The target was a DUF2750 domain-containing protein, and the binder was a nanobody. The site combined a helical stretch carrying both positive and negative charges, hydrophobic side chains on neighbouring strands, and a polar loop.

Target sequence: MSQSGSQAAAFFRDVRQGSVVWLVRDDNGSPTHLSADGTRSLPFWSTSPRAQRAAKIWGDGLRVESMPLDTWLDRVLPDAARDGLMIGINWSGARLVGWSFTPNEVLNRLSAAHTMP

Starting nanobody: EVQLVESGGGLVQPGGSLRLSCAASGFYFDFQKMSWVRQAPGKGLEWVATISDTGSNTYYVDSVKGRFTISRDNAKKSLYLQMNSLRAEDTAVYYCARHPMGSVDGSDVDSFSHRGQGTLVTVSS

Predicted complex (target, then binder):
């Protein structure tokens, strides 16, 4: 499994356990990544240390924040879908690389994990 | 469905004050910066003010600095514009505006995704 794939798998496991999603923000909101194909991704992290490492890599002035998993599922993901955003999952490394999923793909993966004993 | 409903406009004399309100629903208001824009009769849209998602930072077009104050109440999902020392040139329909999440320049009136139907402010003797 690639390092990005391991980080994505860890996201889904960790948010189920902790019921919290982490992000980084400044006064203008959360940083995003614009791919060459015009697709924009909004990144999230499954633990505080992961978000703290990302904030340091991305630059000064970013604060680490969290929200309840239910709030993220019920409000953030639908808004992201409306705005045509992908969801970045546990991006890491010096270039903050990782998987992006559609909001619906994220919901599907959390629903499948939710039904597991 | 995104809904933005402005209110509080009216007729006021020069030097007077008005407070505009915007009720927001259908999106995660707390997670987005918001703007006021206005359109004077026969003119294009003009950006007026922007406020960050937490309310901690505010930005204004130069012509209203010191006279207008943008604010928000995230518990009530409401955006406000306190307008003091009103002038005839402030006469316009005022709109509450939402821009797409992500990379949004609040001062670029061409980038907003949603706005309400507006509330008319008339400043006249």

All structures and all shifts in binding described here came from computation, and none was checked by experiment. Residues are numbered sequentially along each chain, not by an antibody scheme. Each variant was built on the best design so far, the incumbent, and compared with it.

## Variant 1: F31L + M101F

The binder's F31, in CDR1, rested against target L23, R25, M67 and V76. M101, in CDR3, touched target D79, A80 and L85, with a backbone hydrogen bond to D83. Computed binding went down sharply, and the starting design stayed. No reliable pose emerged. Either edit could have spoiled the fit against these largely hydrophobic patches.

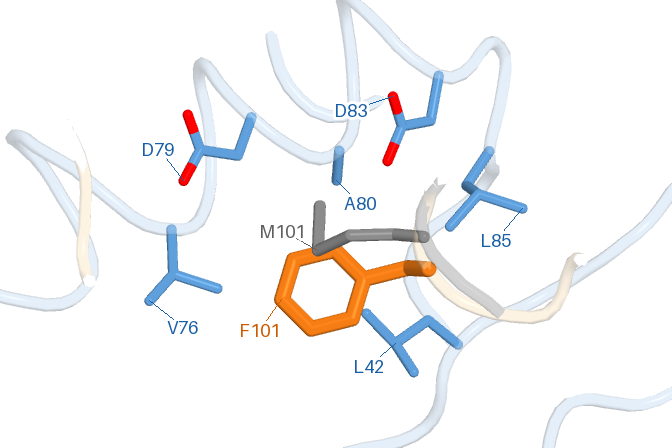
M101F beside target L42, V76, D79, A80, D83 and L85, with the old side chain gray, the new one orange and target residues blue. Here and below, any dashes link polar atoms that lie close in one sampled model; a bond that most other predictions lack is treated as absent in the text.

## Variant 2: D30E + K33L

In CDR1, D30 had no lasting contact and K33 only grazed target N28. The pair was predicted to boost binding and was carried forward. E30 formed a salt bridge with target R75, probably thanks to its extra methylene, while L33 settled against target N28. Either contact, or both, could explain the gain.

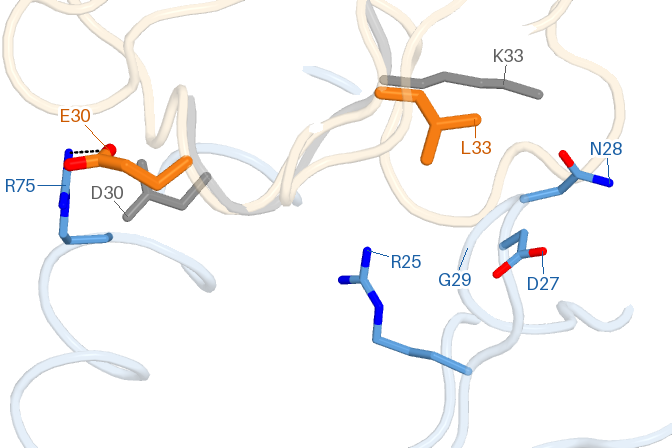
D30E and K33L with target R25, D27, N28, G29 and R75.

## Variant 3: Y28I + L33P + Y59F + S103R

The binder's Y28 lay across target T71, R75 and V76, its backbone bonded to D79. L33 touched target N28, while Y59 in CDR2 and S103 in CDR3 brushed the same loop. The calculation disfavored this variant, and it was dropped.

I28 kept the backbone bond but missed target T71, and P33 lost contact. R103 gained a salt bridge to target D26 and a backbone bond to S30, but the binder's N57 and M101 lost their hydrogen bonds. The losses apparently outweighed the new loop contacts.

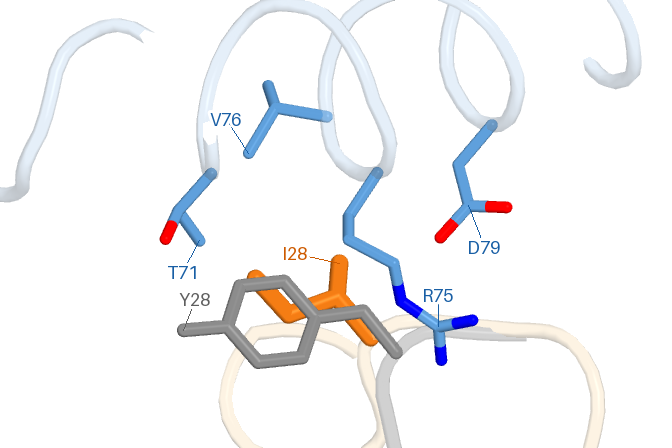
Y28I with target T71, R75, V76 and D79.

## Variant 4: F27H + Y28R + N57R + P100L

The binder's F27 skimmed the helical stretch where Y28 sat, N57 in CDR2 hydrogen-bonded to target D27, and P100 in CDR3 leaned on target D83. By the model, this variant was far less likely to bind, so the incumbent remained. It could not be placed with confidence. An arginine near target R75 may have been repelled, though the other edits could also be responsible.

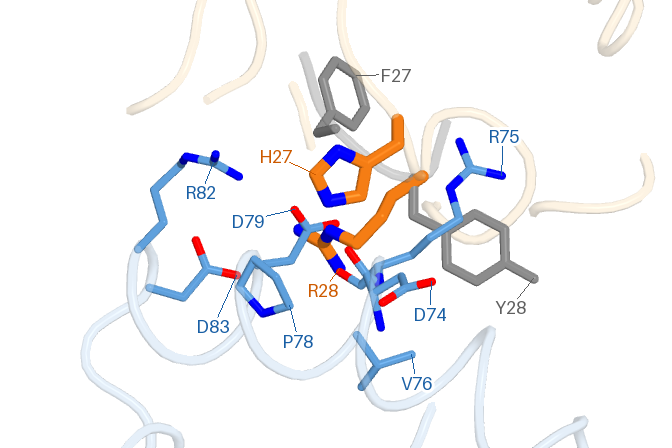
Y28R and F27H laid onto the incumbent's pose, near target R75, V76, D79 and R82.

## Variant 5: M101L + G106Y

Both edits fell in CDR3, where M101 now sat among target L42, V76, D79, A80 and L85, and G106 had no regular partner. The predicted effect was positive, making this the incumbent. L101 retained the backbone bond to target D83 and the packing, except against V76, while Y106 reached target N28. The less flexible leucine, the added loop contact or both may have helped.

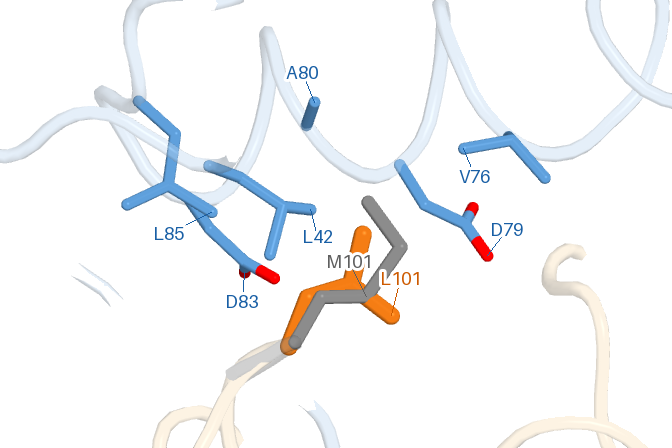
M101L with target L42, V76, D79, A80, D83 and L85.

## Variant 6: Q32F + N57Q + T58K + L101F

The binder's Q32, in CDR1, hydrogen-bonded to target D79, and N57 to target D27. T58 made no steady contact, and L101 occupied the patch around target L42. The edits were predicted to diminish binding greatly and were discarded.

F32 and Q57 still touched their partners, but without hydrogen bonds. F101 spread over more of the target, yet CDR1 lost contacts, including the E30 salt bridge. The added bulk may have pushed that loop out of position.

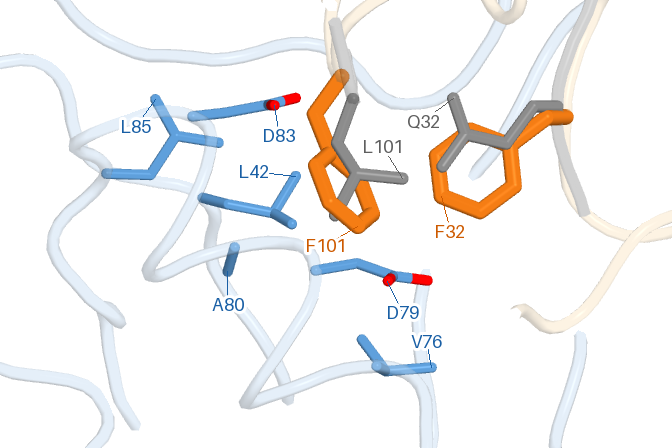
L101F and Q32F with target L42, V76, D79, A80, D83 and L85.

## Variant 7: Y28T + F31L + V104P + Y106D

The rings of Y28 and F31 both met target V76, while in CDR3, V104 brushed target N28 and Y106 rested on it. This combination was strongly disfavored by the calculation and was not kept. With no dependable pose, the cause was uncertain, but removing aromatic surface from CDR1 was a plausible one.

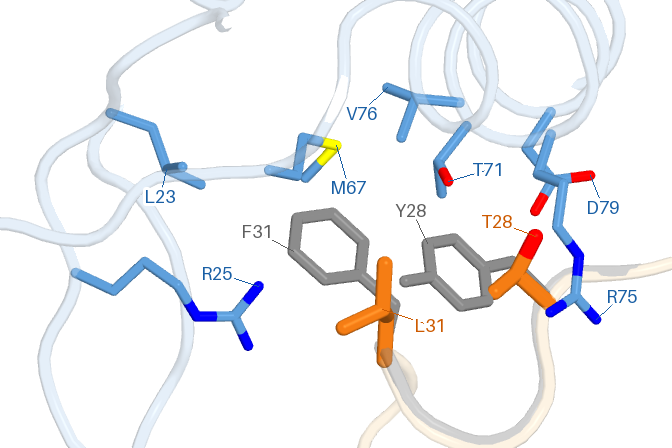
F31L and Y28T laid onto the incumbent's pose, near target L23, M67, T71, R75 and V76.

## Variant 8: Q32Y + N57E

The binder's Q32 and N57 were hydrogen-bonded to target D79 and D27, respectively. Computed binding went down steeply, leaving the incumbent in place. Y32 kept a bond to D79, but E57 set a negative charge beside the negative D27. The binder's V2, E30 and P100 also lost contacts along the helical stretch. Charge repulsion and crowding by the tyrosine were both possible causes.

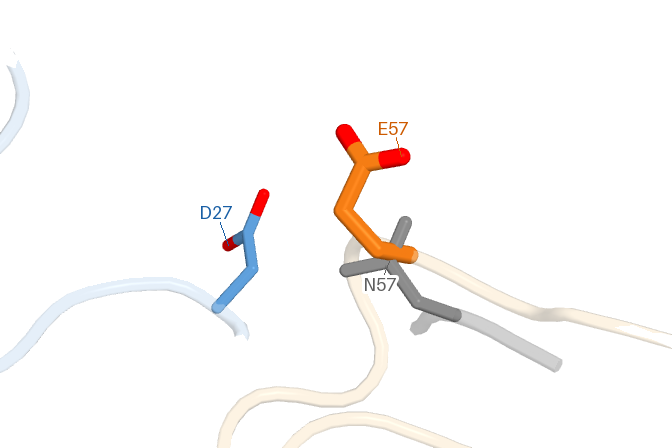
N57E beside target D27.

## Variant 9: L33W + L101I + G102Y + S103Q

The binder's L33 touched target N28, and L101 met target L42, D79, A80 and L85. G102 lightly contacted target S30, T32 and L42, and S103 grazed N28. The predicted effect was strongly negative, and none of the edits was retained.

Y102 reached target T32, R40 and L85, while W33 and Q103 spread along the polar loop, Q103 adding hydrogen bonds. However, I101 no longer touched target D79, and N57 left target D27. Given so many gains, the contacts did not readily explain the size of the drop.

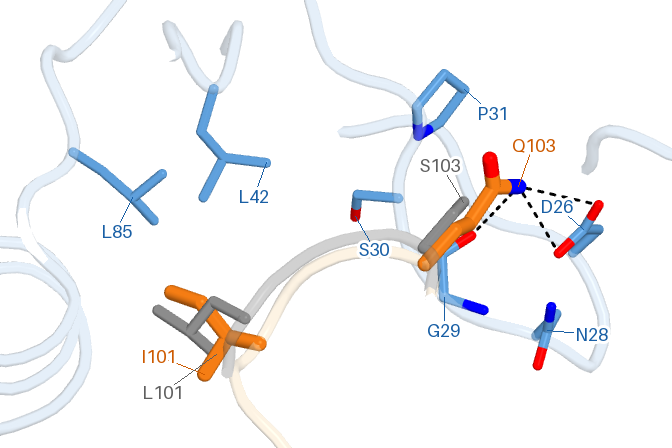
L101I and S103Q with target D26, N28, G29, S30, P31, L42 and L85.

## Variant 10: F31D + L33S + S103I + Y106W

F31 covered target L23, R25, M67 and V76, while the binder's L33, S103 and Y106 gathered around target N28. The model made this variant much less likely to bind, and it was set aside. No trustworthy pose was found. Aspartate might seem a partner for target R25, but burying its charge among hydrophobic neighbours would probably be costly.

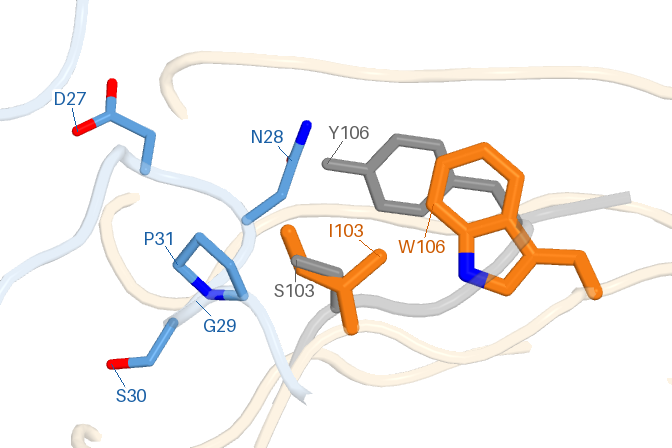
S103I and Y106W with target D27, N28, G29, S30 and P31.

## Variant 11: F27H + F31L

In CDR1, F27 only skimmed target R75, D79 and R82, whereas F31 sat against the patch around target M67. Together the edits were predicted to diminish binding severely, and the incumbent stood. The pose was again unresolved, as in every variant that replaced F31. This suggested that the patch needed a broad, flat ring, although F31 was never edited alone and F27H had also appeared in variant 4.

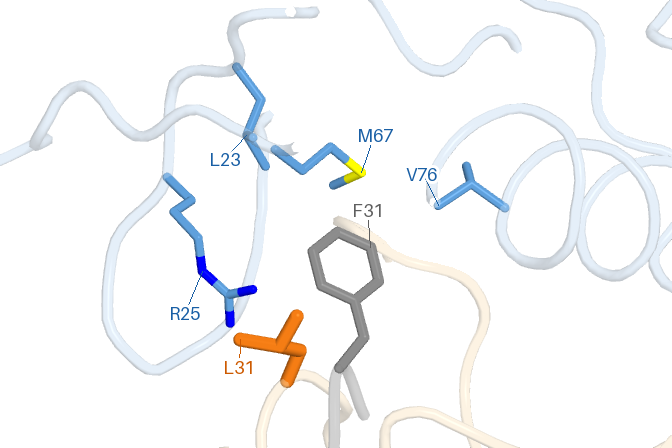
F31L with target L23, R25, M67 and V76.

## Variant 12: Q32S + V104T + D110N + F112L

Q32 hydrogen-bonded to target D79. In CDR3, V104 grazed target N28, and D110 and F112 had no stable contact. Computed binding went up, and this variant became the incumbent.

The new side chains did little directly: S32 gave up the hydrogen bond, and only T104 brushed the target. Elsewhere, F31 slipped off target R25, but the binder's R98 gained a salt bridge to D79 and no longer sat close to the positive target R82. The smaller serine may have made room for R98, though no variant isolated it.

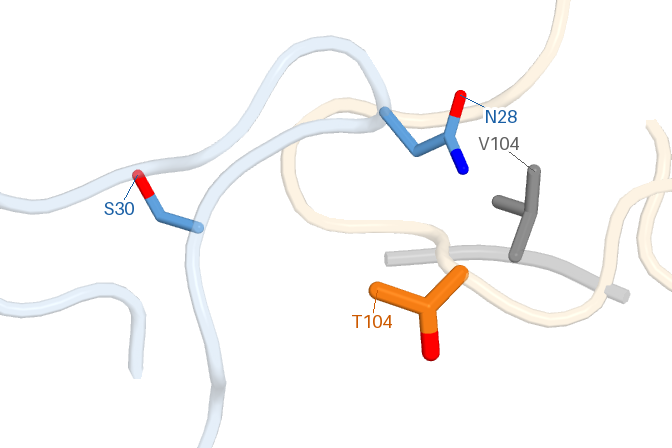
V104T with target N28 and S30.

## Variant 13: S52Y + D53T

In CDR2, S52 lay against target D27, and D53 formed a salt bridge with target R25. The pair was disfavored by the calculation and left behind. Y52 added hydrogen bonds to target R63 and the backbone of D26, but T53 scarcely reached R25, and the binder's Y59 lost its hydrogen bond and packing with target N28. The new bonds seemingly could not repay those losses.

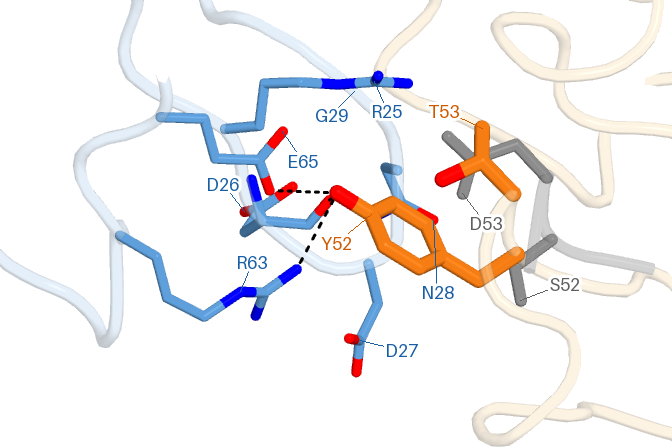
S52Y and D53T with target R25, D26, D27, N28 and R63.

## Variant 14: F27D + D53Q + N57R + Y59L

The binder's F27 lay at the edge of the helical stretch, while D53, N57 and Y59 made polar contacts with target R25, D27 and N28, respectively. The predicted effect was large and negative, so the incumbent was unchanged. No convincing pose emerged, perhaps because so much of CDR2's polar network was altered at once.

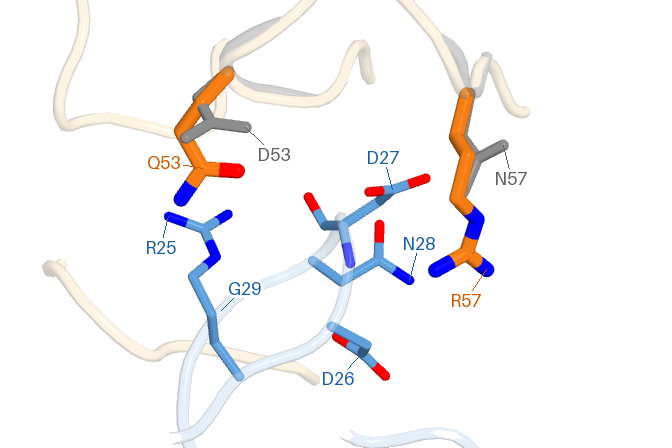
D53Q and N57R laid onto the incumbent's pose, near target R25, D26, D27, N28 and G29.

## Variant 15: F29D + H114D

F29, in CDR1, made glancing contact with target R75, and H114, in CDR3, rested on target R82. By the model, the variant was far less likely to bind, and it was not adopted.

D114 formed a salt bridge with R82 but also sat near the negative target D83, and D29 made no steady contact. The bridges from E30 to target R75 and from R98 to target D79 disappeared, and R98 was again close to R82. The added acids probably disturbed the existing charge pairing.

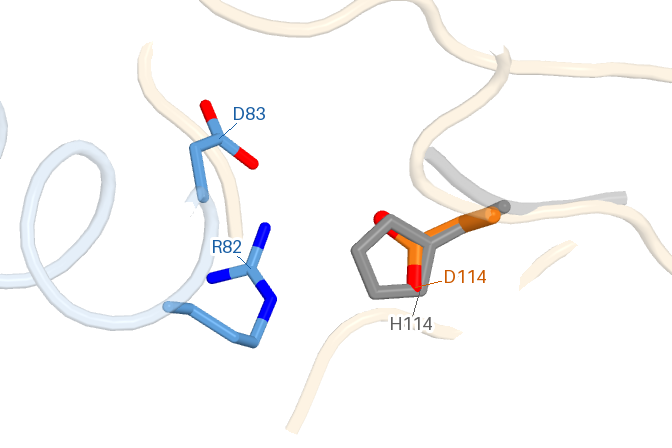
H114D with target R82 and D83.

## What this target wants from a binder

The best design was variant 12, carrying D30E + Q32S + K33L + M101L + V104T + G106Y + D110N + F112L. The calculation strongly favored it over the start, and its interface was predicted with confidence.

Final nanobody: EVQLVESGGGLVQPGGSLRLSCAASGFYFEFSLMSWVRQAPGKGLEWVATISDTGSNTYYVDSVKGRFTISRDNAKKSLYLQMNSLRAEDTAVYYCARHPLGSTDYSDVNSLSHRGQGTLVTVSS

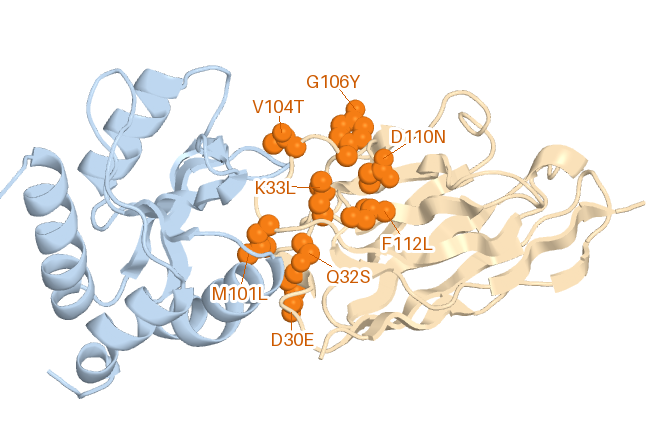
The final complex, with the target pale blue, the binder pale orange and side chains that differ from the start as orange spheres.

The predictions favored aromatic rings at binder positions 28 and 31, with tyrosine over target T71, R75 and V76 and phenylalanine over L23, M67 and V76. Leucine at binder position 101 suited the patch at target L42 and A80, its backbone bonded to D83.

Around this core, they favored matched charges: binder E30 with target R75, D53 with target R25, and R98 with target D79 and D83. The target's D27 and N28 were met by neutral hydrogen-bonding side chains, the binder's S56, N57 and Y59, with L33 alongside. A small residue at binder position 32 fitted this arrangement.

Because edits always came in groups, the cautions were inferences. The predictions argued against removing the rings at binder positions 28 and 31, putting rings at 32 or 101, replacing D53 or N57, and placing acids beside target D27 or D83. Extra contacts were not favored when they came at the expense of established ones.